The starting design is a nanobody (VHH) modelled against YxiS, a protein from Bacillales, on a patch formed by several helices and a neighbouring loop.

Target sequence: MDGKEREQQIVSNYQNDEKMMILIYAQWCINHGLDPKAIYMEAYPNQESNNALEEAIELTVPKEESDVISSDMLMNVLQLFGNNDLAFIVQREIEKMEKQEPRK

Starting binder sequence: EVQLVESGGGLVQPGRSLTLSCAASGFSISYFVMGWYRQAPGKQRELVAAIFFLSTDYADSVKGRFTISRDNAKNSIYLQMNSLRPEDTALYYCAAKSIVRRSGPDYWGQGTQVTVSS

The predicted pose of the binder on its target:
């Protein structure tokens, strides 16, 4: 594998790991009654579209079929990928929910 | 159409190595917990190894001998099996479970036979 092919492999692996992160994020939103597209657009207002986000939304399941996705897990994943703008918005939503506890 | 195709099984002597491959089509493995399961004759199917995000998990019986890996560009996972023993003889299956779904796996391959015989 030459250097160009290796660089393309590394980039592809990172992009596919980001897909995993985006699906976890989208499902967390669904589980909390939040709109994943609206929050994403607040974090990244200059982006016109995101195919990975659209794919992820289609792969979400109803809350009752979802695994437990803790807010701590989501924050760790977002920070690992360097999505600081999205993590900031998500943290605001977590704090809103904590101030409204217990939830129905 | 979703498909998981295992390959790399065979007959090997104890102490030798094999690499199993699983190629996925019809979906991106990036959205799934991928895993290897095995079923020996007369036994229940058991998880051998799983890979999820940056984490791997192994059955105690294979720790230190088997390694699961993922290549998202080839949409494939692998199982490197070293220091094989007769008790590793089984039909090995690739499986995929959505990372967000509580229950699974959602998809199974047909299996590839590994036989370790002295």
């Amino acid at each position: 594998m030459d250097g160009k092919e290796r660089e393309q492999q590394i980039v592809s692996n990172y992009q596919n790991d980001e897909k995993m992160m985006i699906l976890i994020y989208a499902q967390w939103c669904i589980n909390h009654g939040l709109d994943p597209k609206a929050i994403y657009m607040e974090a990244y207002p200059n982006q016109e579209s995101n195919n990975a986000l659209e794919e992820a939304i289609e792969l979400t399941v109803p809350k009752e079929e979802s695994d437990v996705i803790s807010s701590d897990m989501l924050m760790n994943v977002l920070q690992l990928f360097g999505n600081n703008d999205l993590a900031f918005i998500v943290q605001r939503e977590i704090e809103k929910m904590e101030k409204q506890e217990p939830r129905k | 159409e979703v498909q998981l195709v295992e390959s790399g099984g065979g007959l090997v002597q104890p102490g030798r190595s094999l690499t199993l491959s699983c190629a996925a089509s019809g979906f991106s493995i990036s959205y799934f917990v991928m895993g290897w399961y095995r079923q020996a004759p007369g036994k229940q199917r058991e998880l051998v190894a799983a890979i999820f995000f940056l984490s791997t998990d192994y059955a105690d019986s294979v720790k230190g001998r088997f390694t699961i890996s993922r290549d998202n560009a080839k949409n494939s996972i692998y199982l490197q099996m070293n220091s094989l023993r007769p008790e590793d003889t089984a039909l090995y299956y690739c499986a995929a479970k959505s990372i967000v779904r509580r229950s699974g796996p959602d998809y199974w391959g047909q299996g590839t036979q590994v036989t370790v015989s002295s």

All structures and outcomes here are computed, and none has been checked by experiment. Residues are numbered sequentially along each chain, without an antibody numbering scheme.

In the binder's CDR1, S30 hydrogen-bonds to target N16, and Y31 lies against target K19, L23, E55 and L59. In CDR2, F52, F53 and L54 cover a hydrophobic area around target M20 and L80. In CDR3, I99 and V100 meet target L23, while V100 through R102 follow the target loop from E64 to D67. Framework residues D71 and N72 hydrogen-bond to target Q9 and D17, respectively.

Each round makes substitutions in the incumbent, the best binder so far, and is judged against it.

## Round 1

What does F53->S do to binding?

Prediction: It leaves binding about unchanged. Binder F53 rests on target M20, V77, L80 and F81, whereas serine reaches only M20. The contacts do not explain why losing so much hydrophobic packing costs so little. The incumbent keeps F53.

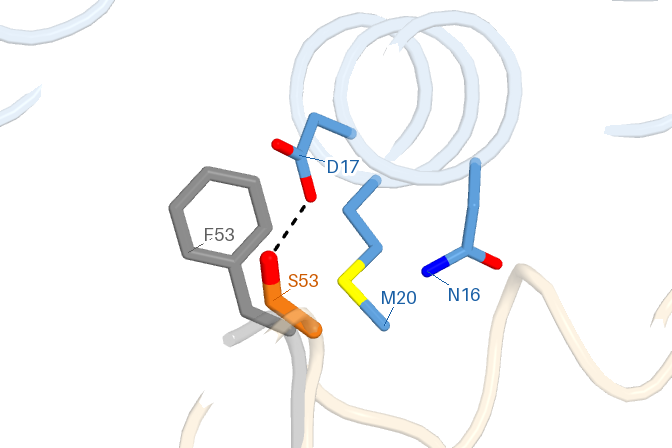
F53->S with the old binder overlaid on the new pose, showing the old side chain in gray, the new in orange, and target N16, D17 and M20 in blue. Each close-up shows one of several predicted models, with close polar atoms joined by dashes; only those that persist from model to model count as bonds in the text.

## Round 2

Does Y31->R compromise binding?

Prediction: Yes, severely. The binder's tyrosine lies across target K19, L23 and L59 and hydrogen-bonds to E55. With arginine, the binder cannot be placed reliably. A flexible, charged side chain is probably a poor replacement for a flat ring on this partly hydrophobic surface. Y31 stays.

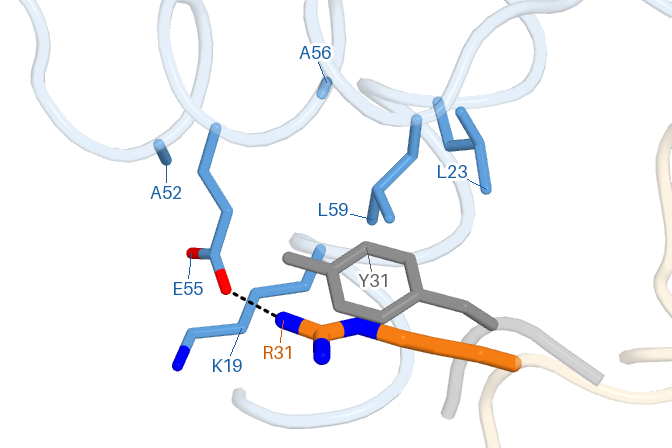
Y31->R beside target K19, L23, E55 and L59.

## Round 3

Gain, loss or no change from Y31->A with F52->D?

Prediction: A loss. Alanine only grazes target K19, M20, L23 and L59 and cannot hydrogen-bond to E55. Aspartate gives up binder F52's packing against target M20 and M73 and finds no stable partner. Either loss could be responsible, and neither substitution is kept.

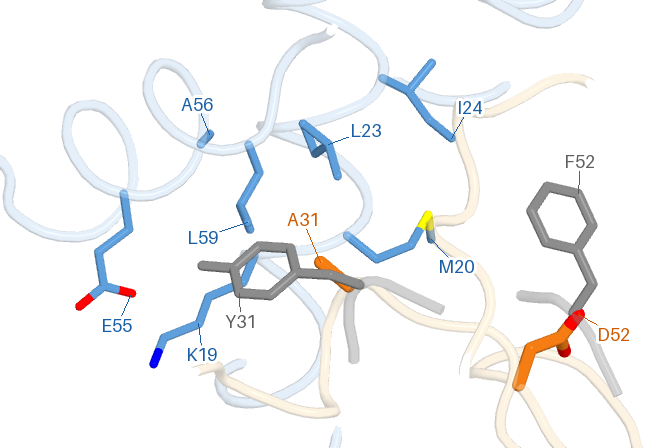
Y31->A and F52->D near target K19, M20, L23, E55 and L59.

## Round 4

Would I regret ordering I99->K with R101->Y?

Prediction: Probably, as modelled binding gets far worse. Binder I99 sits against target M20, L23 and I24, and binder R101 forms a salt bridge with target E65. The variant has no dependable pose. Putting a charge on a hydrophobic patch and removing an ion pair may both contribute. The incumbent stands.

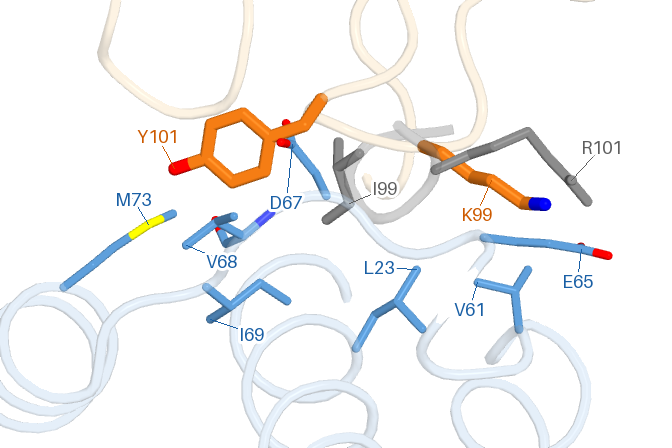
I99->K and R101->Y overlaid on the earlier design's pose, with target L23, E65, D67 and I69.

## Round 5

Does R102->W make this binder stickier?

Prediction: No, less sticky. Tryptophan keeps the backbone-to-backbone hydrogen bond with target E65 and lies along E65, S66 and D67, but arginine's hydrogen bond to the target E64 backbone disappears. This acidic loop may prefer a positive hydrogen-bond donor to extra packing. The binder keeps R102.

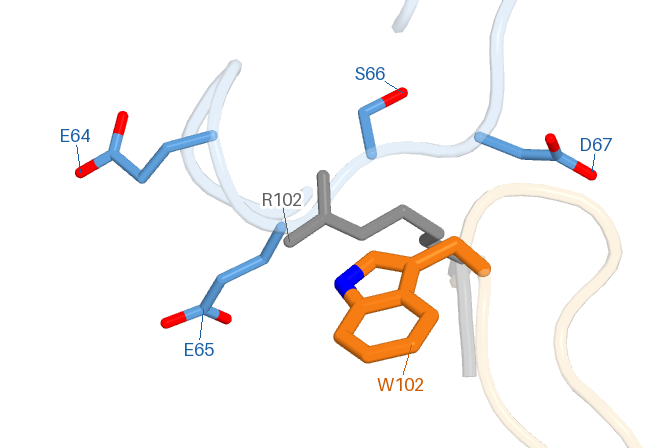
R102->W beside target E64, E65, S66 and D67.

## Round 6

How would binding shift if the binder took on S98->L?

Prediction: It would probably strengthen. Serine at this CDR3 position has no lasting contact with the target, while leucine reaches target L23. The likely benefit is extra nonpolar cover for a residue that binder Y31, I99 and V100 already touch. The L98 variant becomes the incumbent.

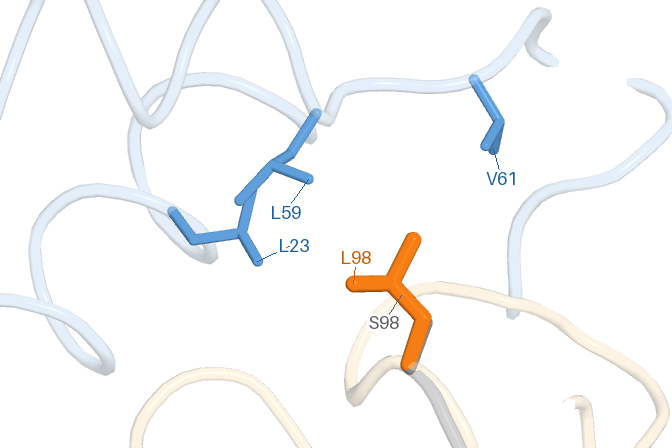
S98->L near target L23, L59 and V61.

## Round 7

What effect does Y31->K have on binding?

Prediction: It greatly impairs binding. No trustworthy pose emerges to show what replaces the tyrosine's contacts. Lysine could in principle pair with target E55, but it has no ring to lay over target L23 and L59, which may matter more. Y31 is retained.

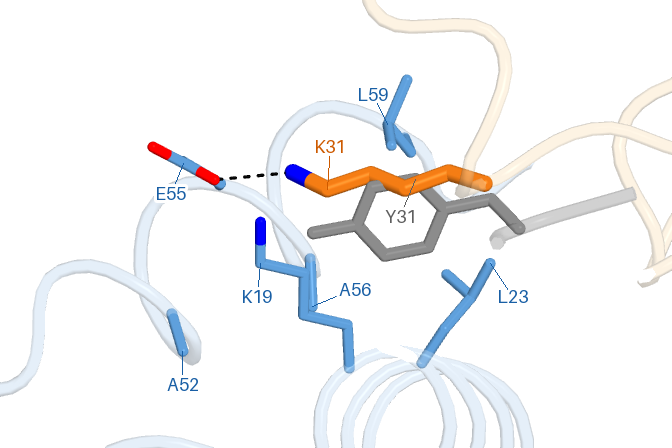
Y31->K with target K19, L23, E55 and L59.

## Round 8

With L98 now in the binder, does Y31->R compromise binding?

Prediction: Yes, again by a wide margin. This time arginine is placed against target K19, L23 and L59, with a salt bridge to E55 replacing tyrosine's hydrogen bond. Binder S30 gains a hydrogen bond to the target N16 backbone and loses its packing against K19. These plausible contacts do not explain so large a drop, though they suggest that an ion pair cannot stand in for the ring. The incumbent is unchanged.

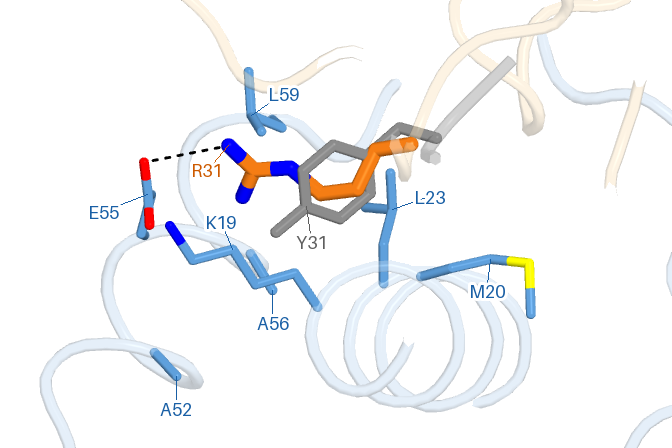
Y31->R among target K19, M20, L23, E55 and L59.

## Round 9

Does L98->F bring a gain, a loss or no change?

Prediction: Essentially no change. Phenylalanine keeps the contact with target L23 and extends to L59. Elsewhere, binder F53 trades target L80 for M21 and I24, and binder K97 forms a salt bridge with target D67. Binder S30 and V100, however, lose packing against target K19 and I69, respectively. The gains and losses may cancel, and L98 stays.

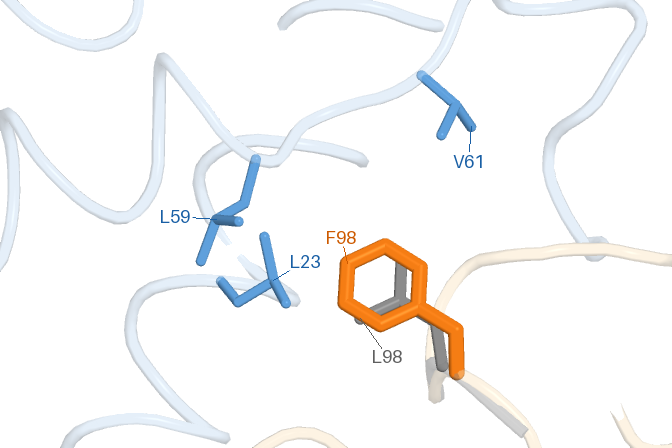
L98->F beside target L23, L59 and V61.

## Round 10

Is Y31->R with V100->I an order I would regret?

Prediction: Probably, since binding is expected to be much weaker. In the incumbent, V100 nestles among target L23, I24, Q27 and I69, and its backbone hydrogen-bonds to target S66 and D67. The variant cannot be positioned with confidence. Y31->R is very damaging alone, so this says little about isoleucine. Both substitutions are dropped.

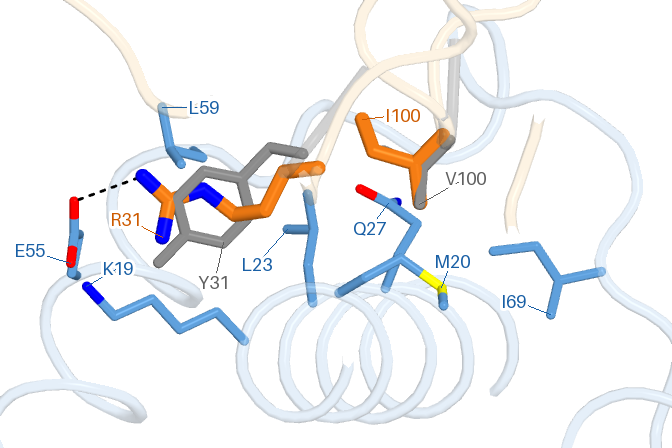
Y31->R and V100->I with target K19, L23, Q27, E55 and I69.

## Round 11

Do Y31->D and R101->S make the binder stickier?

Prediction: No, far less sticky, and the pose is uncertain. Aspartate removes the ring and would put a negative charge near target E55, while serine cannot keep the salt bridge to target E65. Either could hurt, and their shares cannot be separated. The incumbent carries on.

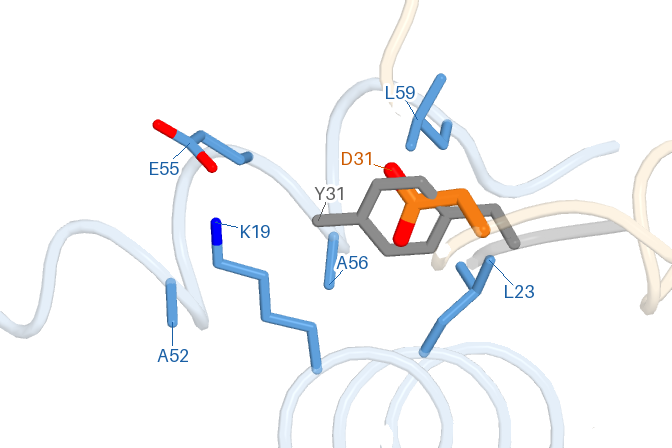
Y31->D near target K19, L23, E55 and L59.

## Round 12

How would binding shift with Y31->D and L98->H?

Prediction: It would likely weaken sharply. Binder Y31 and L98 both lean on target L23, and their more polar replacements yield no reliable complex. Loss of hydrophobic cover is a reasonable explanation, though histidine's own effect is unknown. Neither is carried forward.

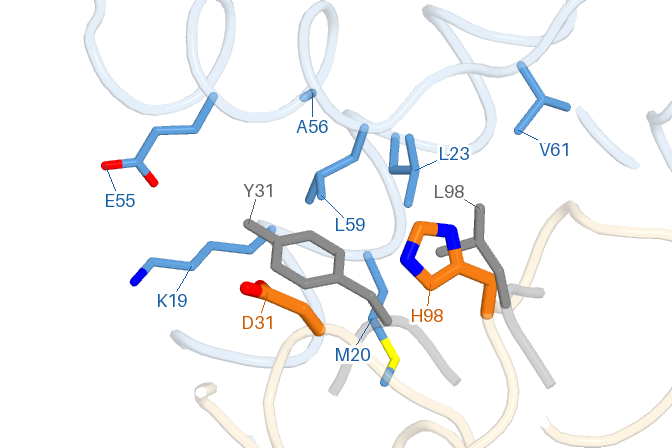
Y31->D and L98->H beside target K19, L23, E55, L59 and V61.

## Round 13

What do V100->W and R101->K together do to binding?

Prediction: They impair it badly, leaving no convincing pose. Tryptophan may be too large for valine's niche between target L23, I24, Q27 and I69, and could disturb the nearby backbone hydrogen bonds. Lysine preserves the charge that pairs with target E65, but its different reach could also matter. The binder keeps V100 and R101.

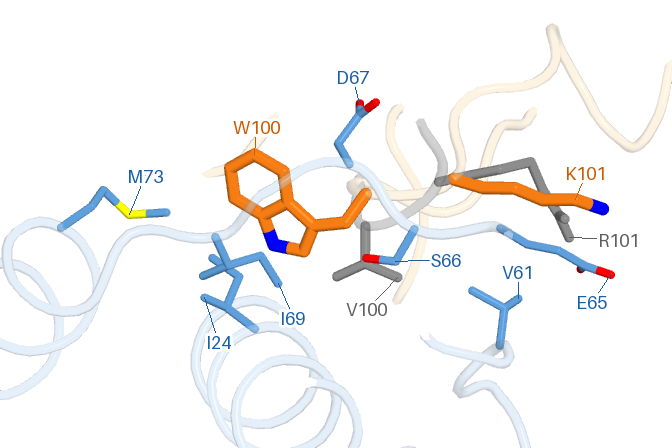
V100->W and R101->K with target I24, E65, S66, D67 and I69.

## Round 14

Is binding compromised by S28->E?

Prediction: No, it stays about the same. Serine in CDR1 only brushes target K19, whereas glutamate forms a salt bridge with it. The new negative charge also sits close to target E55, and binder Y31 loses its packing against that residue. Attraction and repulsion may offset each other. S28 remains.

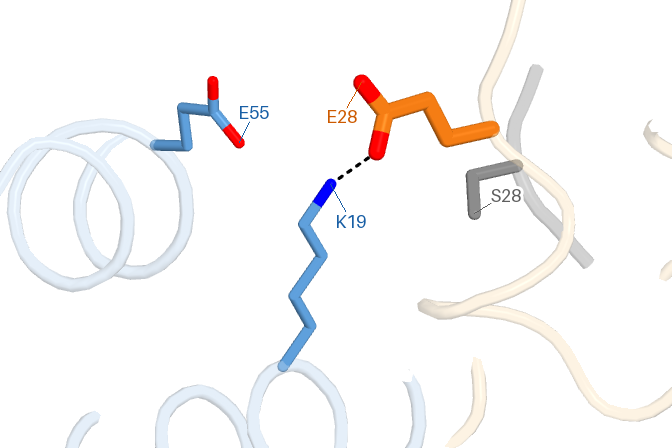
S28->E with target K19 and E55.

## Round 15

Gain, loss or no change from R101->G with R102->Y?

Prediction: A large loss. The incumbent's arginines hold the target loop through a salt bridge to E65, hydrogen bonds to the E64 and E65 backbone, and packing against D67. Without them, the binder's placement is unresolved. Removing both positive charges beside an acidic loop probably hurts, and glycine may also loosen CDR3. Both arginines stay.

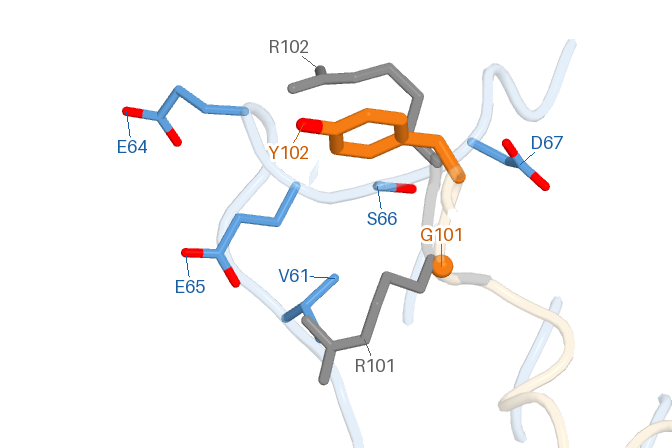
R101->G and R102->Y along target E64, E65, S66 and D67.

## Round 16

Would I regret ordering F32->Y with F52->G?

Prediction: No, computed binding improves greatly. Binder F32 has no persistent target contact, and Y32 only skims target M20. Binder F52 packs against M20, while G52 lightly touches target D17 and M20.

The neighbours change too. Binder F53 gains target M21 and I24 while leaving L80, binder L54 gains target D17, and binder I99 loses target I24. Removing a bulky ring may let CDR2 settle differently against the helix, but neither substitution can be credited alone. Both enter the incumbent.

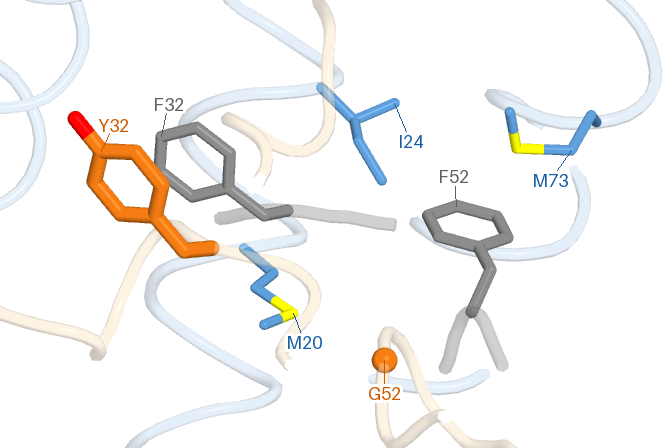
F32->Y and F52->G near target M20, I24 and M73.

## Round 17

Does V33->A make the binder stickier to the target?

Prediction: Yes, stickier. Valine in CDR1 makes only glancing contact with target M20, and alanine makes none that lasts. Binder Y31 gains a hydrogen bond to the target A52 backbone, while binder L54 loses contact with target F81. The benefit appears indirect, perhaps because a smaller side chain lets CDR1 seat Y31 better. A33 is carried forward.

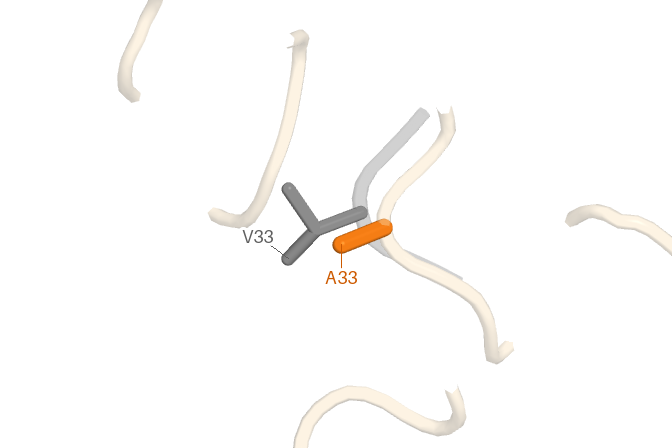
V33->A, with no target residue close enough to be drawn.

## The resulting design

The best design overall carries F32->Y, V33->A, F52->G and S98->L. It is predicted to bind far better than the start, with a confidently modelled interface.

Final binder sequence: EVQLVESGGGLVQPGRSLTLSCAASGFSISYYAMGWYRQAPGKQRELVAAIGFLSTDYADSVKGRFTISRDNAKNSIYLQMNSLRPEDTALYYCAAKLIVRRSGPDYWGQGTQVTVSS

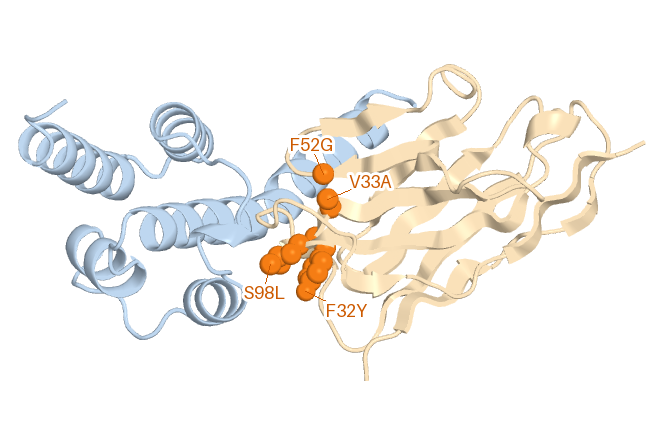
The whole final complex, with the target in pale blue, the binder in pale orange, and side chains that differ from the start as orange spheres.

## What does this target want from a binder?

The predictions favor hydrophobic cover over target M20, L23, I24 and L59. Tyrosine suits binder position 31, combining ring packing with hydrogen bonds to target E55 and the A52 backbone. Leucine at binder position 98 adds to that cover, and phenylalanine does about as well.

In the rest of CDR3, they favor keeping nonpolar I99, compact V100, and R101 and R102 against the acidic target loop. The evidence for binder positions 99 to 101 comes only from paired substitutions.

Small residues are favored at binder position 33 and, together with Y32, at position 52, possibly because they let their neighbours fit. Binder F53 packs broadly in the final model, although serine is tolerated there in the starting design.

The predictions argue against charged residues at binder position 31 and tryptophan at 102. More tentatively, they also discourage charge at 99, great bulk at 100, and stripping the positive charges from 101 and 102.